Design review of a minibinder against a bacterial methylated-DNA--protein-cysteine methyltransferase

The surface that the binder covers is made of short helical stretches and the loops beside them. It is rich in glycine and alanine, with a few tyrosines, valines and basic residues among them. It belongs to a bacterial methylated-DNA--protein-cysteine methyltransferase, a protein that repairs alkylated guanine in DNA. All structures and binding outcomes here are computed, not measured.

Target sequence: MKRYCTIKTPLGDMVALAEGDELSGLWFTDQKYVPADAGDRMHDQDHPLFAELRRQLDAYFAGMLQTFDLPLAPQGTPFQMAVWELLRTIPPGTTTSYGALAVRMAQGRGGRITSARAVGSAVGRNPIDIIIPCHRVIGADGSLTGYAGGLKRKAALLALERGGGLPPG

Starting binder sequence: SSSMSSSELLRRSSELRRRIERRGSSSSSSADRREALRLIDSLAERFRFSDGDDEDDDELERLFDFFMDLLQ

A model of the two together, with the target as the first chain:
């Protein structure tokens, strides 16, 4: 049985999803690529994981937290999970590009060729927003490109991480 | 899309591949390498929100592989 709760944030409401004691999902309620609901979720506002998630998110949005420390269990293919682990290495206040990710994926896999479709899809299907920082992937020309939660949210997250604070909501 | 259609991406990627193949020899220019890296970005980004139902997608994947080999 999966557990979920709704979390209010300065950038809008999110849903958090837990499998056991590990976070398996975090997404904005109105974003693209919301994980399918198989009808196996039970609301659990008091789950200890969600209490800790709220504390860390509050600290993050206040500019007081650099790195999330939560047990994560994102579900996907081994390749997707490798991409998501690589995304977690991007420091707050910095960015990378899809091309740079693709090169690093190939190097980490012993020079194996990496598919454009696989890299792009994995980034777009990140199940744990903010904590797995796909918002830090931008175009090589500096353009924001896309974000499942919308470009306004992407810009706000990047500005917050650079020390600029949140824009008024 | 606000970035680039599959047709335009295919055209630009194919032209860069032809230019590199025409040179045929030692290291490609730094301008060609920078353009290849930008095209790799666009190729990977295309699939972030795409359903992947365009017949050009298989050729775009082959162009991606070509540029990845160039940069390694």
């Amino acid at each position: 049985m999966k557990r979920y709760c709704t979390i209010k944030t300065p950038l809008g409401d999110m849903v958090a999803l837990a499998e056991g004691d590990e976070l398996s999902g975090l997404w904005f309620t109105d974003q693209k690529y919301v994980p399918a609901d198989a009808g196996d979720r039970m609301h659990d506002q008091d789950h200890p994981l969600f209490a800790e998630l709220r504390r860390q998110l509050d600290a993050y949005f206040a500019g007081m937290l650099q790195t999330f420390d939560l047990p994560l269990a994102p579900q996907g293919t081994p390749f997707q999970m490798a991409v998501w682990e690589l995304l977690r290495t991007i420091p707050p206040g910095t960015t990378t590009s899809y091309g740079a990710l693709a090169v690093r994926m190939a190097q980490g896999r012993g020079g194996r060729i990496t598919s454009a479709r696989a890299v792009g899809s994995a980034v777009g299907r990140n199940p744990i927003d903010i904590i797995i920082p796909c918002h830090r992937v931008i175009g090589a020309d500096g353009s924001l490109t896309g974000y499942a939660g919308g470009l306004k949210r992407k810009a706000a997250l990047l500005a917050l991480e650079r020390g600029g604070g949140l824009p008024p909501g | 899309s606000s970035s680039m259609s599959s047709s335009e991406l295919l055209r630009r990627s194919s032209e860069l591949r032809r230019r590199i193949e025409r040179r045929g020899s030692s290291s490609s220019s730094s301008a060609d390498r920078r353009e290849a890296l930008r095209l790799i970005d666009s190729l990977a980004e295309r699939f972030r929100f795409s359903d992947g139902d365009d017949e050009d997608d298989d050729e775009l994947e082959r162009l991606f592989d070509f540029f990845m080999d160039l940069l390694q």

The binder has 72 residues, and its starting form has no reliable placement on the target. Each variant is built on the best design so far, initially the starting design, and compared with it. All replacements are in the binder.

1. F47E puts an acid in place of Phe47 in helix 2, which has no assignable contacts in the starting design. If F47E is applied, binding is predicted to stay about flat, and the replacement is not kept. The placement remains uncertain, so the result says little about the value of the ring.

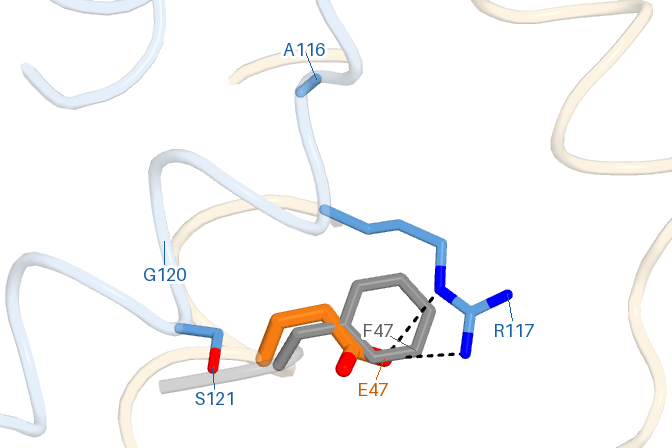
F47E is shown with the old side chain in gray, the new one in orange, and target Ala116, Arg117, Gly120 and Ser121 in blue. In every panel, a dashed line is a polar contact in that particular model; the text goes by what most predictions agree on, which may be fewer bonds.

2. M68W exchanges flexible Met68 in helix 3, whose partners are undefined, for a bulky indole. Introduced into the best design so far, it produces a predicted loss in binding and is dropped. There are no dependable contacts to explain the loss.

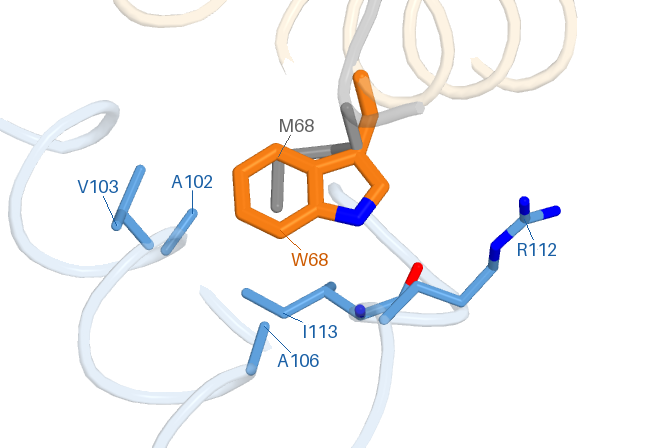
M68W is shown with target Ala102, Val103, Ala106, Arg112 and Ile113.

3. E45Y trades the charge of Glu45 in helix 2, also without known partners, for an aromatic ring. It seems from the prediction that this variant binds less strongly than the best design so far, and it is set aside. Its position on the target is unresolved, as is the cause.

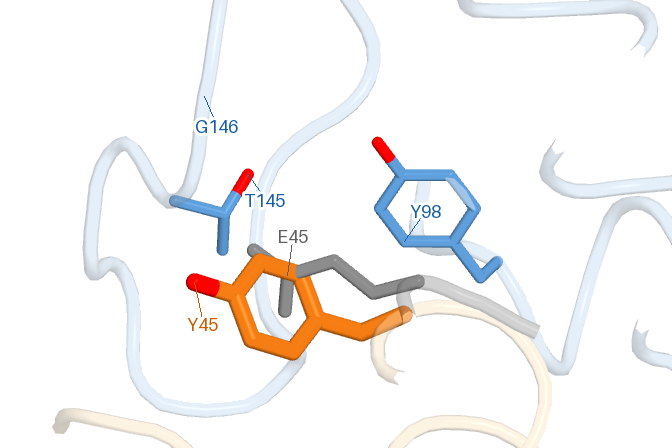
E45Y is shown with target Tyr98, Thr145 and Gly146.

4. E45S gives the same position a small, neutral hydroxyl side chain. If it is applied, binding is expected to stay about level, and Glu45 remains. Serine appears better tolerated than tyrosine, though no settled interface shows why.

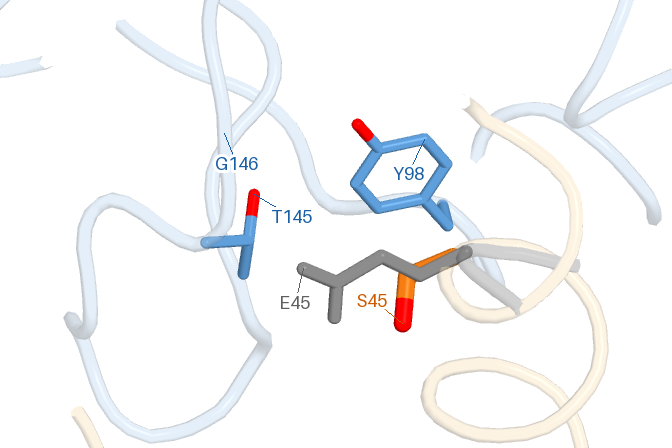
E45S is shown with target Tyr98, Thr145 and Gly146.

5. D41L replaces Asp41 in helix 2, which has no established contacts, with a hydrophobic residue of similar shape. Introduced into the best design so far, it produces a computed loss in binding and is dropped. The binder still lacks a reliable placement, so removing this charge is not sufficient by itself.

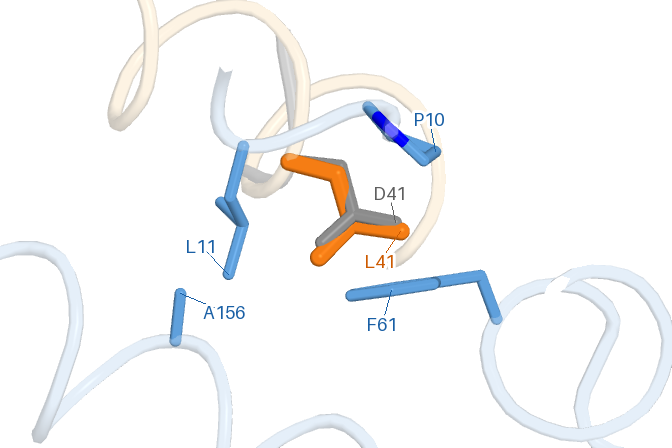
D41L is shown with target Pro10, Leu11, Phe61 and Ala156, with the old binder laid onto the new pose.

6. F49W enlarges the ring of Phe49, a residue in the loop after helix 2 whose partners are uncertain. This variant seems, as modelled, to bind less strongly than the best design so far, and Phe49 stays. The complex is too uncertain to supply a reason.

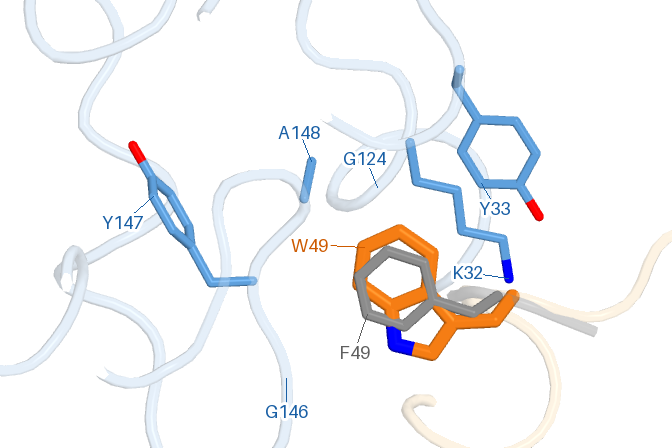
F49W is shown with target Lys32, Tyr33, Gly124, Gly146, Tyr147 and Ala148.

7. F64L swaps Phe64 in helix 3, with no defined contacts, for a smaller aliphatic residue. If it is applied, predicted binding goes down, so it is not kept. No trustworthy contacts account for the difference.

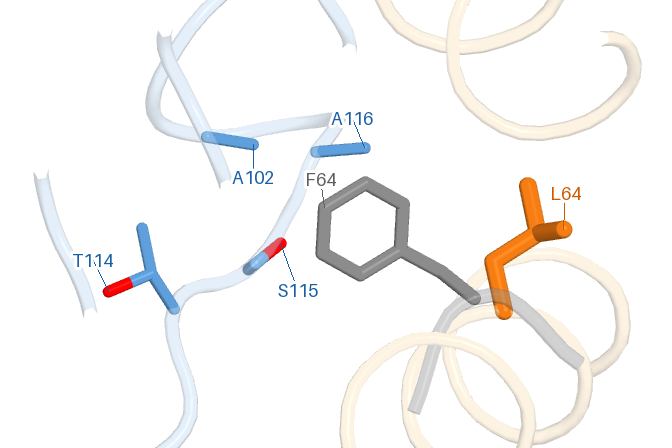
F64L is shown with target Ala102, Thr114, Ser115 and Ala116.

8. I40V+D41P shortens Ile40 and puts proline at position 41, adjacent helix 2 sites without established partners. Introduced together, they produce a predicted loss in binding and are dropped. The placement stays unresolved. Proline lacks a backbone amide hydrogen and may disturb the helix, but its effect cannot be separated from that of the valine.

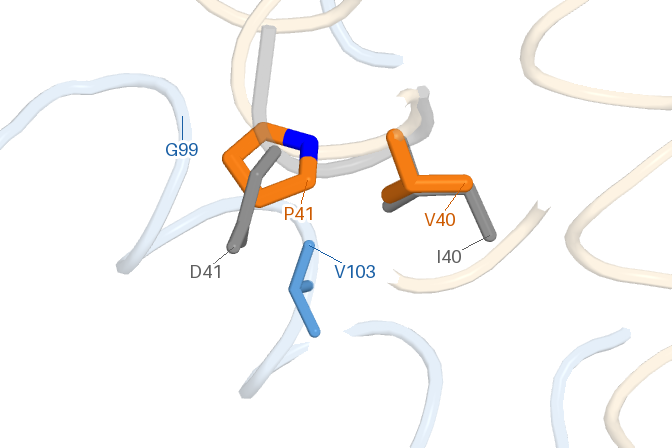
I40V+D41P is shown with target Gly99 and Val103, with the old binder laid onto the new pose.

9. D41S replaces the same aspartate, still without defined contacts, with a small polar residue. It seems from the prediction that this variant binds far more strongly, and it becomes the best design so far. The binder now has a defined position, in which Ser41 hydrogen bonds to the backbone of target Tyr98 and Gly99 and rests against Tyr98. A short hydroxyl side chain probably fits close to this backbone and satisfies its polar groups. Leucine and proline side chains cannot make those bonds, and aspartate would bring more bulk and a charge.

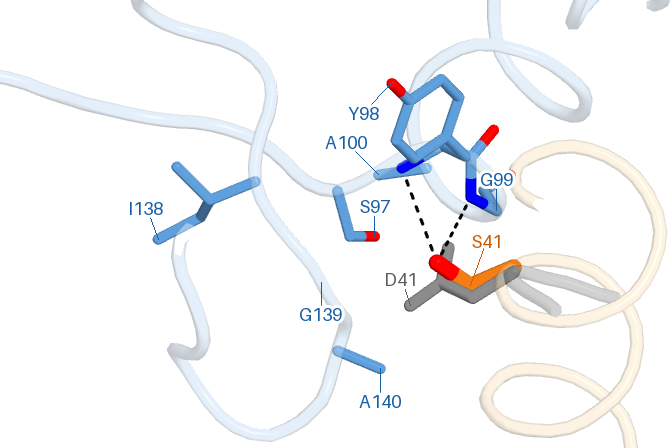
D41S is shown with target Ser97, Tyr98, Gly99, Ala100 and Ile138 to Ala140.

10. I40W+F64M, made on the design carrying Ser41, changes two hydrophobic residues. Ile40 touches target Gly99, while Phe64 lies against target Ala102, Ser115 and Ala116. If the pair is applied, binding is predicted to fall sharply, and neither is kept. Trp40 spreads over target Tyr98, Gly99, Ala102, Ser115, Ala116 and Val119, while Met64 only grazes Ala116. Binder Arg38, Ser41 and Ala44 lose their packing against target Ala140, Tyr98 and Val119, respectively. The indole may take over the space of Phe64 and wedge helix 2 away, although either replacement could be responsible.

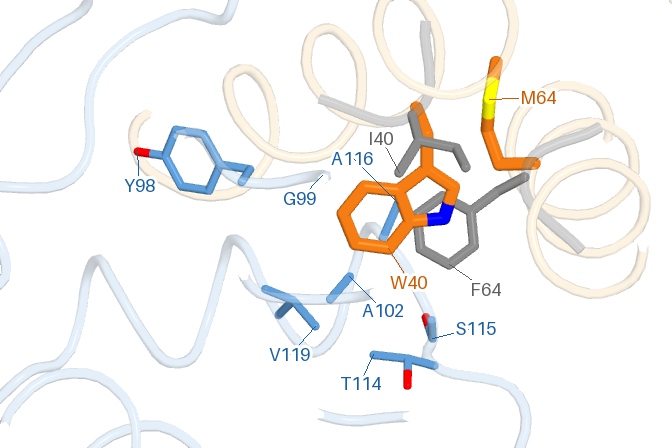
I40W+F64M is shown with target Tyr98, Gly99, Ala102, Ser115, Ala116 and Val119.

11. F47S+D53Y removes the ring of Phe47, which covers target Ala116 and Arg117, and adds one at Asp53, a loop residue with no persistent target contact. Introduced into the best design so far, the pair produces a large predicted loss and is dropped. Ser47 retains only target Arg117, which Tyr53 merely brushes. Binder Ala44 shifts from target Val119 to Ala116, binder Asp57 gains packing against target Arg117, and binder Glu61 gains a hydrogen bond to target Ser115. These additions may fail to repay the lost aromatic cover, though a cost from Tyr53 is also possible.

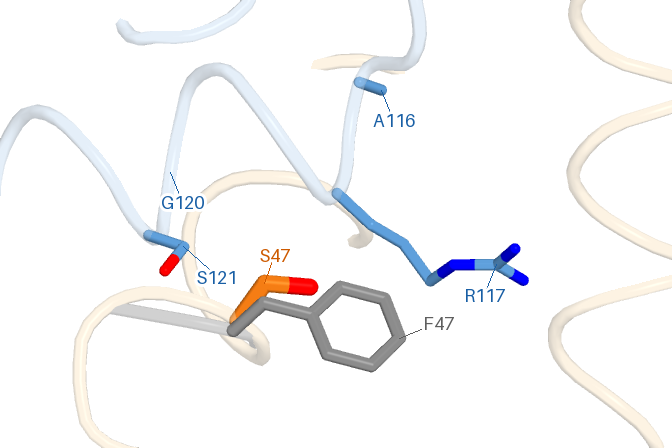
F47S is shown with target Ala116, Arg117, Gly120 and Ser121.

12. E45M+F47M places two methionines in helix 2, where Glu45 touches target Tyr98 and Thr145 and Phe47 touches target Ala116 and Arg117. This variant seems, as computed, to bind far less strongly than the best design so far and is set aside. The binder loses its defined placement. Flexible thioethers may be poor substitutes for the acid, the ring or both, but no contacts remain to decide among these.

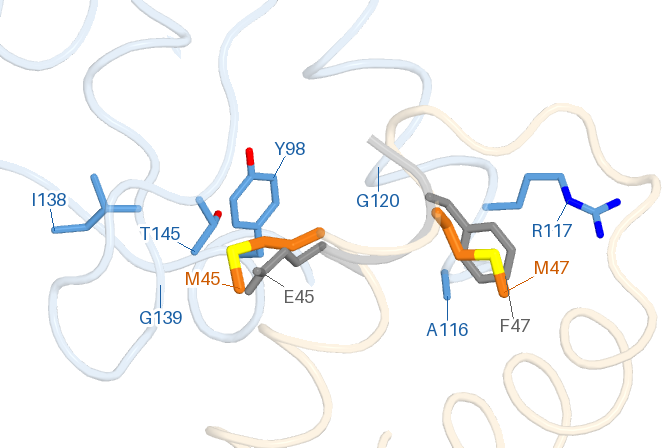
E45M+F47M is shown with target Tyr98, Ala116, Arg117, Gly120 and Thr145.

13. E61F+F64A alters helix 3. Glu61 sits against target Ser115 and Ala116 and hydrogen bonds to the backbone of Ala116 and Arg117, while Phe64 covers target Ala102, Ser115 and Ala116. If both replacements are applied, binding is expected to drop steeply, so they are not kept. The binder can no longer be placed reliably. Phenylalanine cannot accept hydrogen bonds from backbone amides as a carboxylate does, and alanine fills little of a ring's space, so either change could plausibly loosen this helix from the target.

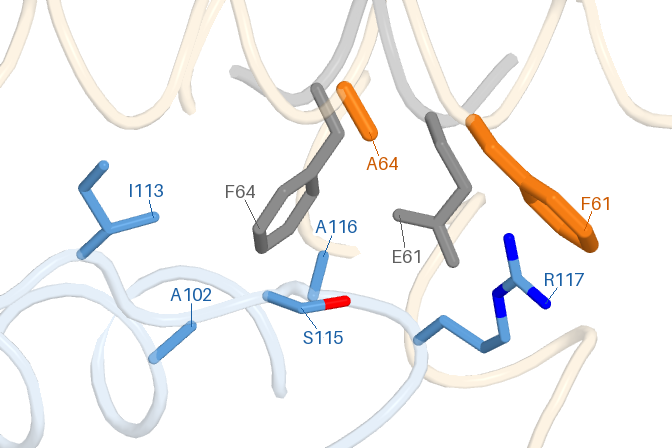
E61F+F64A is shown with target Ala102, Ile113, Ser115, Ala116 and Arg117.

14. R48Y+M68F introduces two rings. Arg48, in helix 2, hydrogen bonds to target Tyr98 and the backbone of Cys134 and Gly146. It also touches target Tyr98, Val123, Gly124 and Gly146, and lies near the positive charge of target Lys154. Met68 contacts target Ala102, Val103 and Ile113. Introduced into the best design so far, the pair produces a large computed loss in binding and is dropped. Tyr48 keeps the packing partners and adds target Tyr147, but trades the old hydrogen bonds for one to the backbone of target Ala148. Phe68 keeps target Ala102 and Val103 and exchanges Ile113 for Ala106, Arg112 and Thr114. Rigid rings may fit poorly despite their wider reach, though neither is tested alone.

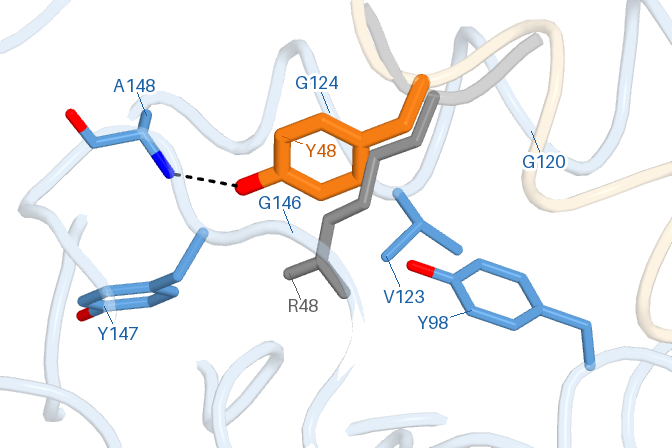
R48Y is shown with target Tyr98, Val123, Gly124, Gly146, Tyr147 and Ala148.

15. E45R reverses the charge of Glu45, which rests against target Tyr98 and Thr145. It seems from the model that this variant binds far less strongly than the best design so far, and Glu45 stays. The placement becomes uncertain, leaving no new contacts to inspect. Added bulk, positive charge or both may be at fault, which fits the earlier loss with tyrosine and the tolerance of serine.

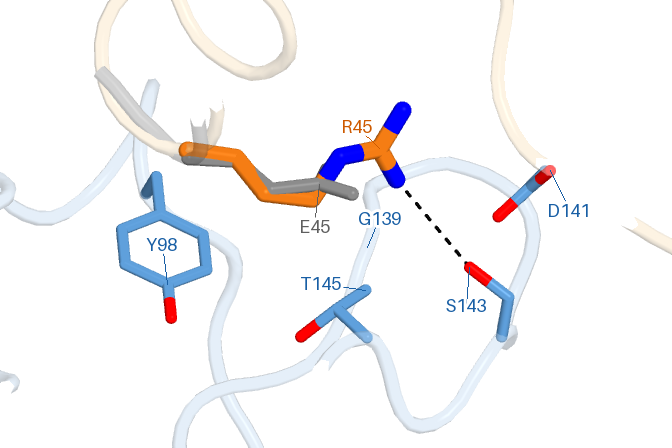
E45R is shown with target Tyr98, Gly139, Asp141, Ser143 and Thr145.

16. R48W+F64Q replaces Arg48, hydrogen bonded to target Tyr98, Cys134 and Gly146, and Phe64, which lies over target Ala102, Ser115 and Ala116. If the pair is applied, predicted binding goes far down, and neither is kept. Trp48 keeps the arginine's packing partners and adds target Tyr33, Tyr147 and Ala148, with a backbone hydrogen bond to Tyr33 in place of the old bonds. Gln64 touches target Ser115 and bonds to the backbone of Ala116. Binder Leu43 and Ala44 gain packing against target Ala116, as does binder Leu71 against target Val103. However, binder Ala44, Phe47 and Phe49 lose target Val119, Ala116 and Tyr33, respectively. The indole may displace its neighbors, and glutamine may give too little hydrophobic cover.

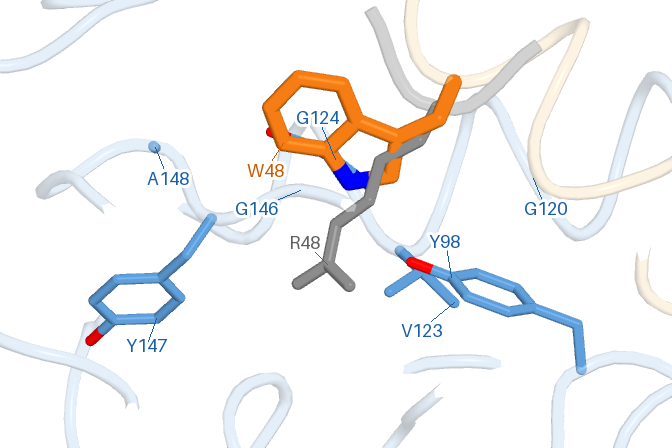
R48W is shown with target Tyr98, Val123, Gly124, Gly146, Tyr147 and Ala148.

17. L43V+R48E shortens Leu43 in helix 2, which only skims target Ala116, and reverses the charge of Arg48, which bonds to target Tyr98 and lies near target Lys154. Introduced into the best design so far, the pair produces a predicted gain in binding and is carried forward. Val43 settles against target Ala116. Glu48 still hydrogen bonds to target Tyr98 and touches Tyr98 and Gly124, but gives up the arginine's other contacts. The salt bridge to target Arg117 passes from binder Asp57 to Asp58, and binder Ala44 loses target Tyr98 and Val119. Relief of the repulsion from Lys154 and closer packing by valine are both plausible causes, and no variant separates them.

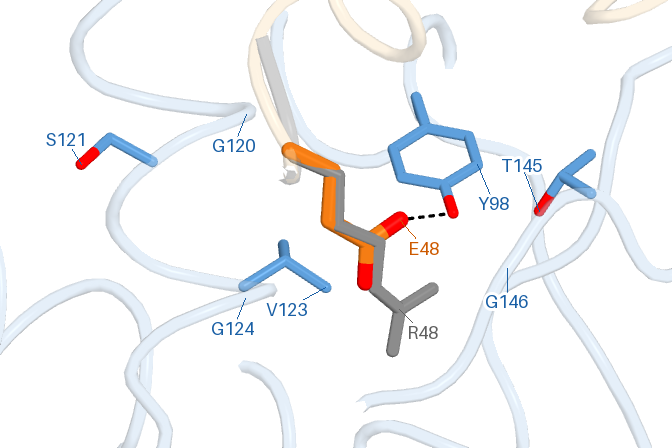
R48E is shown with target Tyr98, Gly120, Ser121, Val123, Gly124, Thr145 and Gly146.

The best design overall is D41S+L43V+R48E. It has a confidently modelled interface and is predicted to bind far more strongly than the starting design.

Final binder sequence: SSSMSSSELLRRSSELRRRIERRGSSSSSSADRREALRLISSVAERFEFSDGDDEDDDELERLFDFFMDLLQ

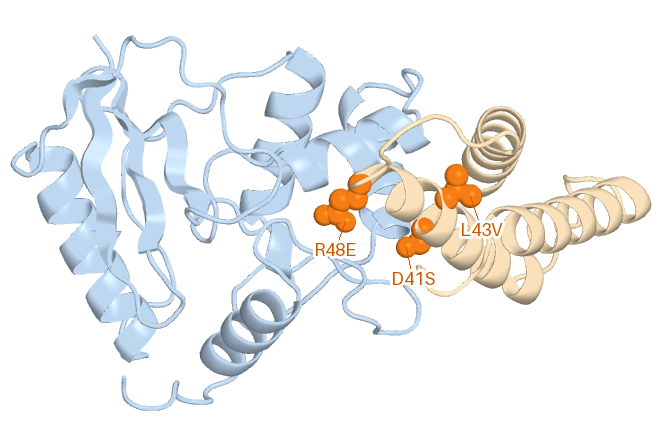
The final complex is shown with the target in pale blue, the binder in pale orange, and the side chains changed by D41S+L43V+R48E as orange spheres.

The predictions favor, most clearly, a small hydrogen-bonding side chain at binder position 41, where serine meets the backbone of target Tyr98 and Gly99. This is the only gain traced to a single replacement. Further along helix 2, they favor glutamate at 45 and 48 around target Tyr98 and valine at 43 against target Ala116, with the evidence for 43 and 48 coming only as a pair.

The favored design keeps phenylalanine at 47 and 64 around target Ala116, and at 49 against the target loops bearing Tyr33 and Tyr147. In helix 3, it uses the acids Asp58 and Glu61 to engage target Ser115 to Arg117, and the nonpolar chains of Met68 and Leu71 to cover target Val103. Support for several of these rests on paired replacements or on modelled contacts alone.

The predictions disfavor leucine at 41, tyrosine or arginine at 45, tryptophan at 49 or 68, and leucine at 64. Paired replacements also argue, less directly, against proline at 41, large rings at 40, 48 or 61, and removing the ring at 47 or 64 once the binder is seated. On this surface, side chains that fit closely and satisfy polar groups tend to fare better in the predictions than bulkier ones that reach more of the target.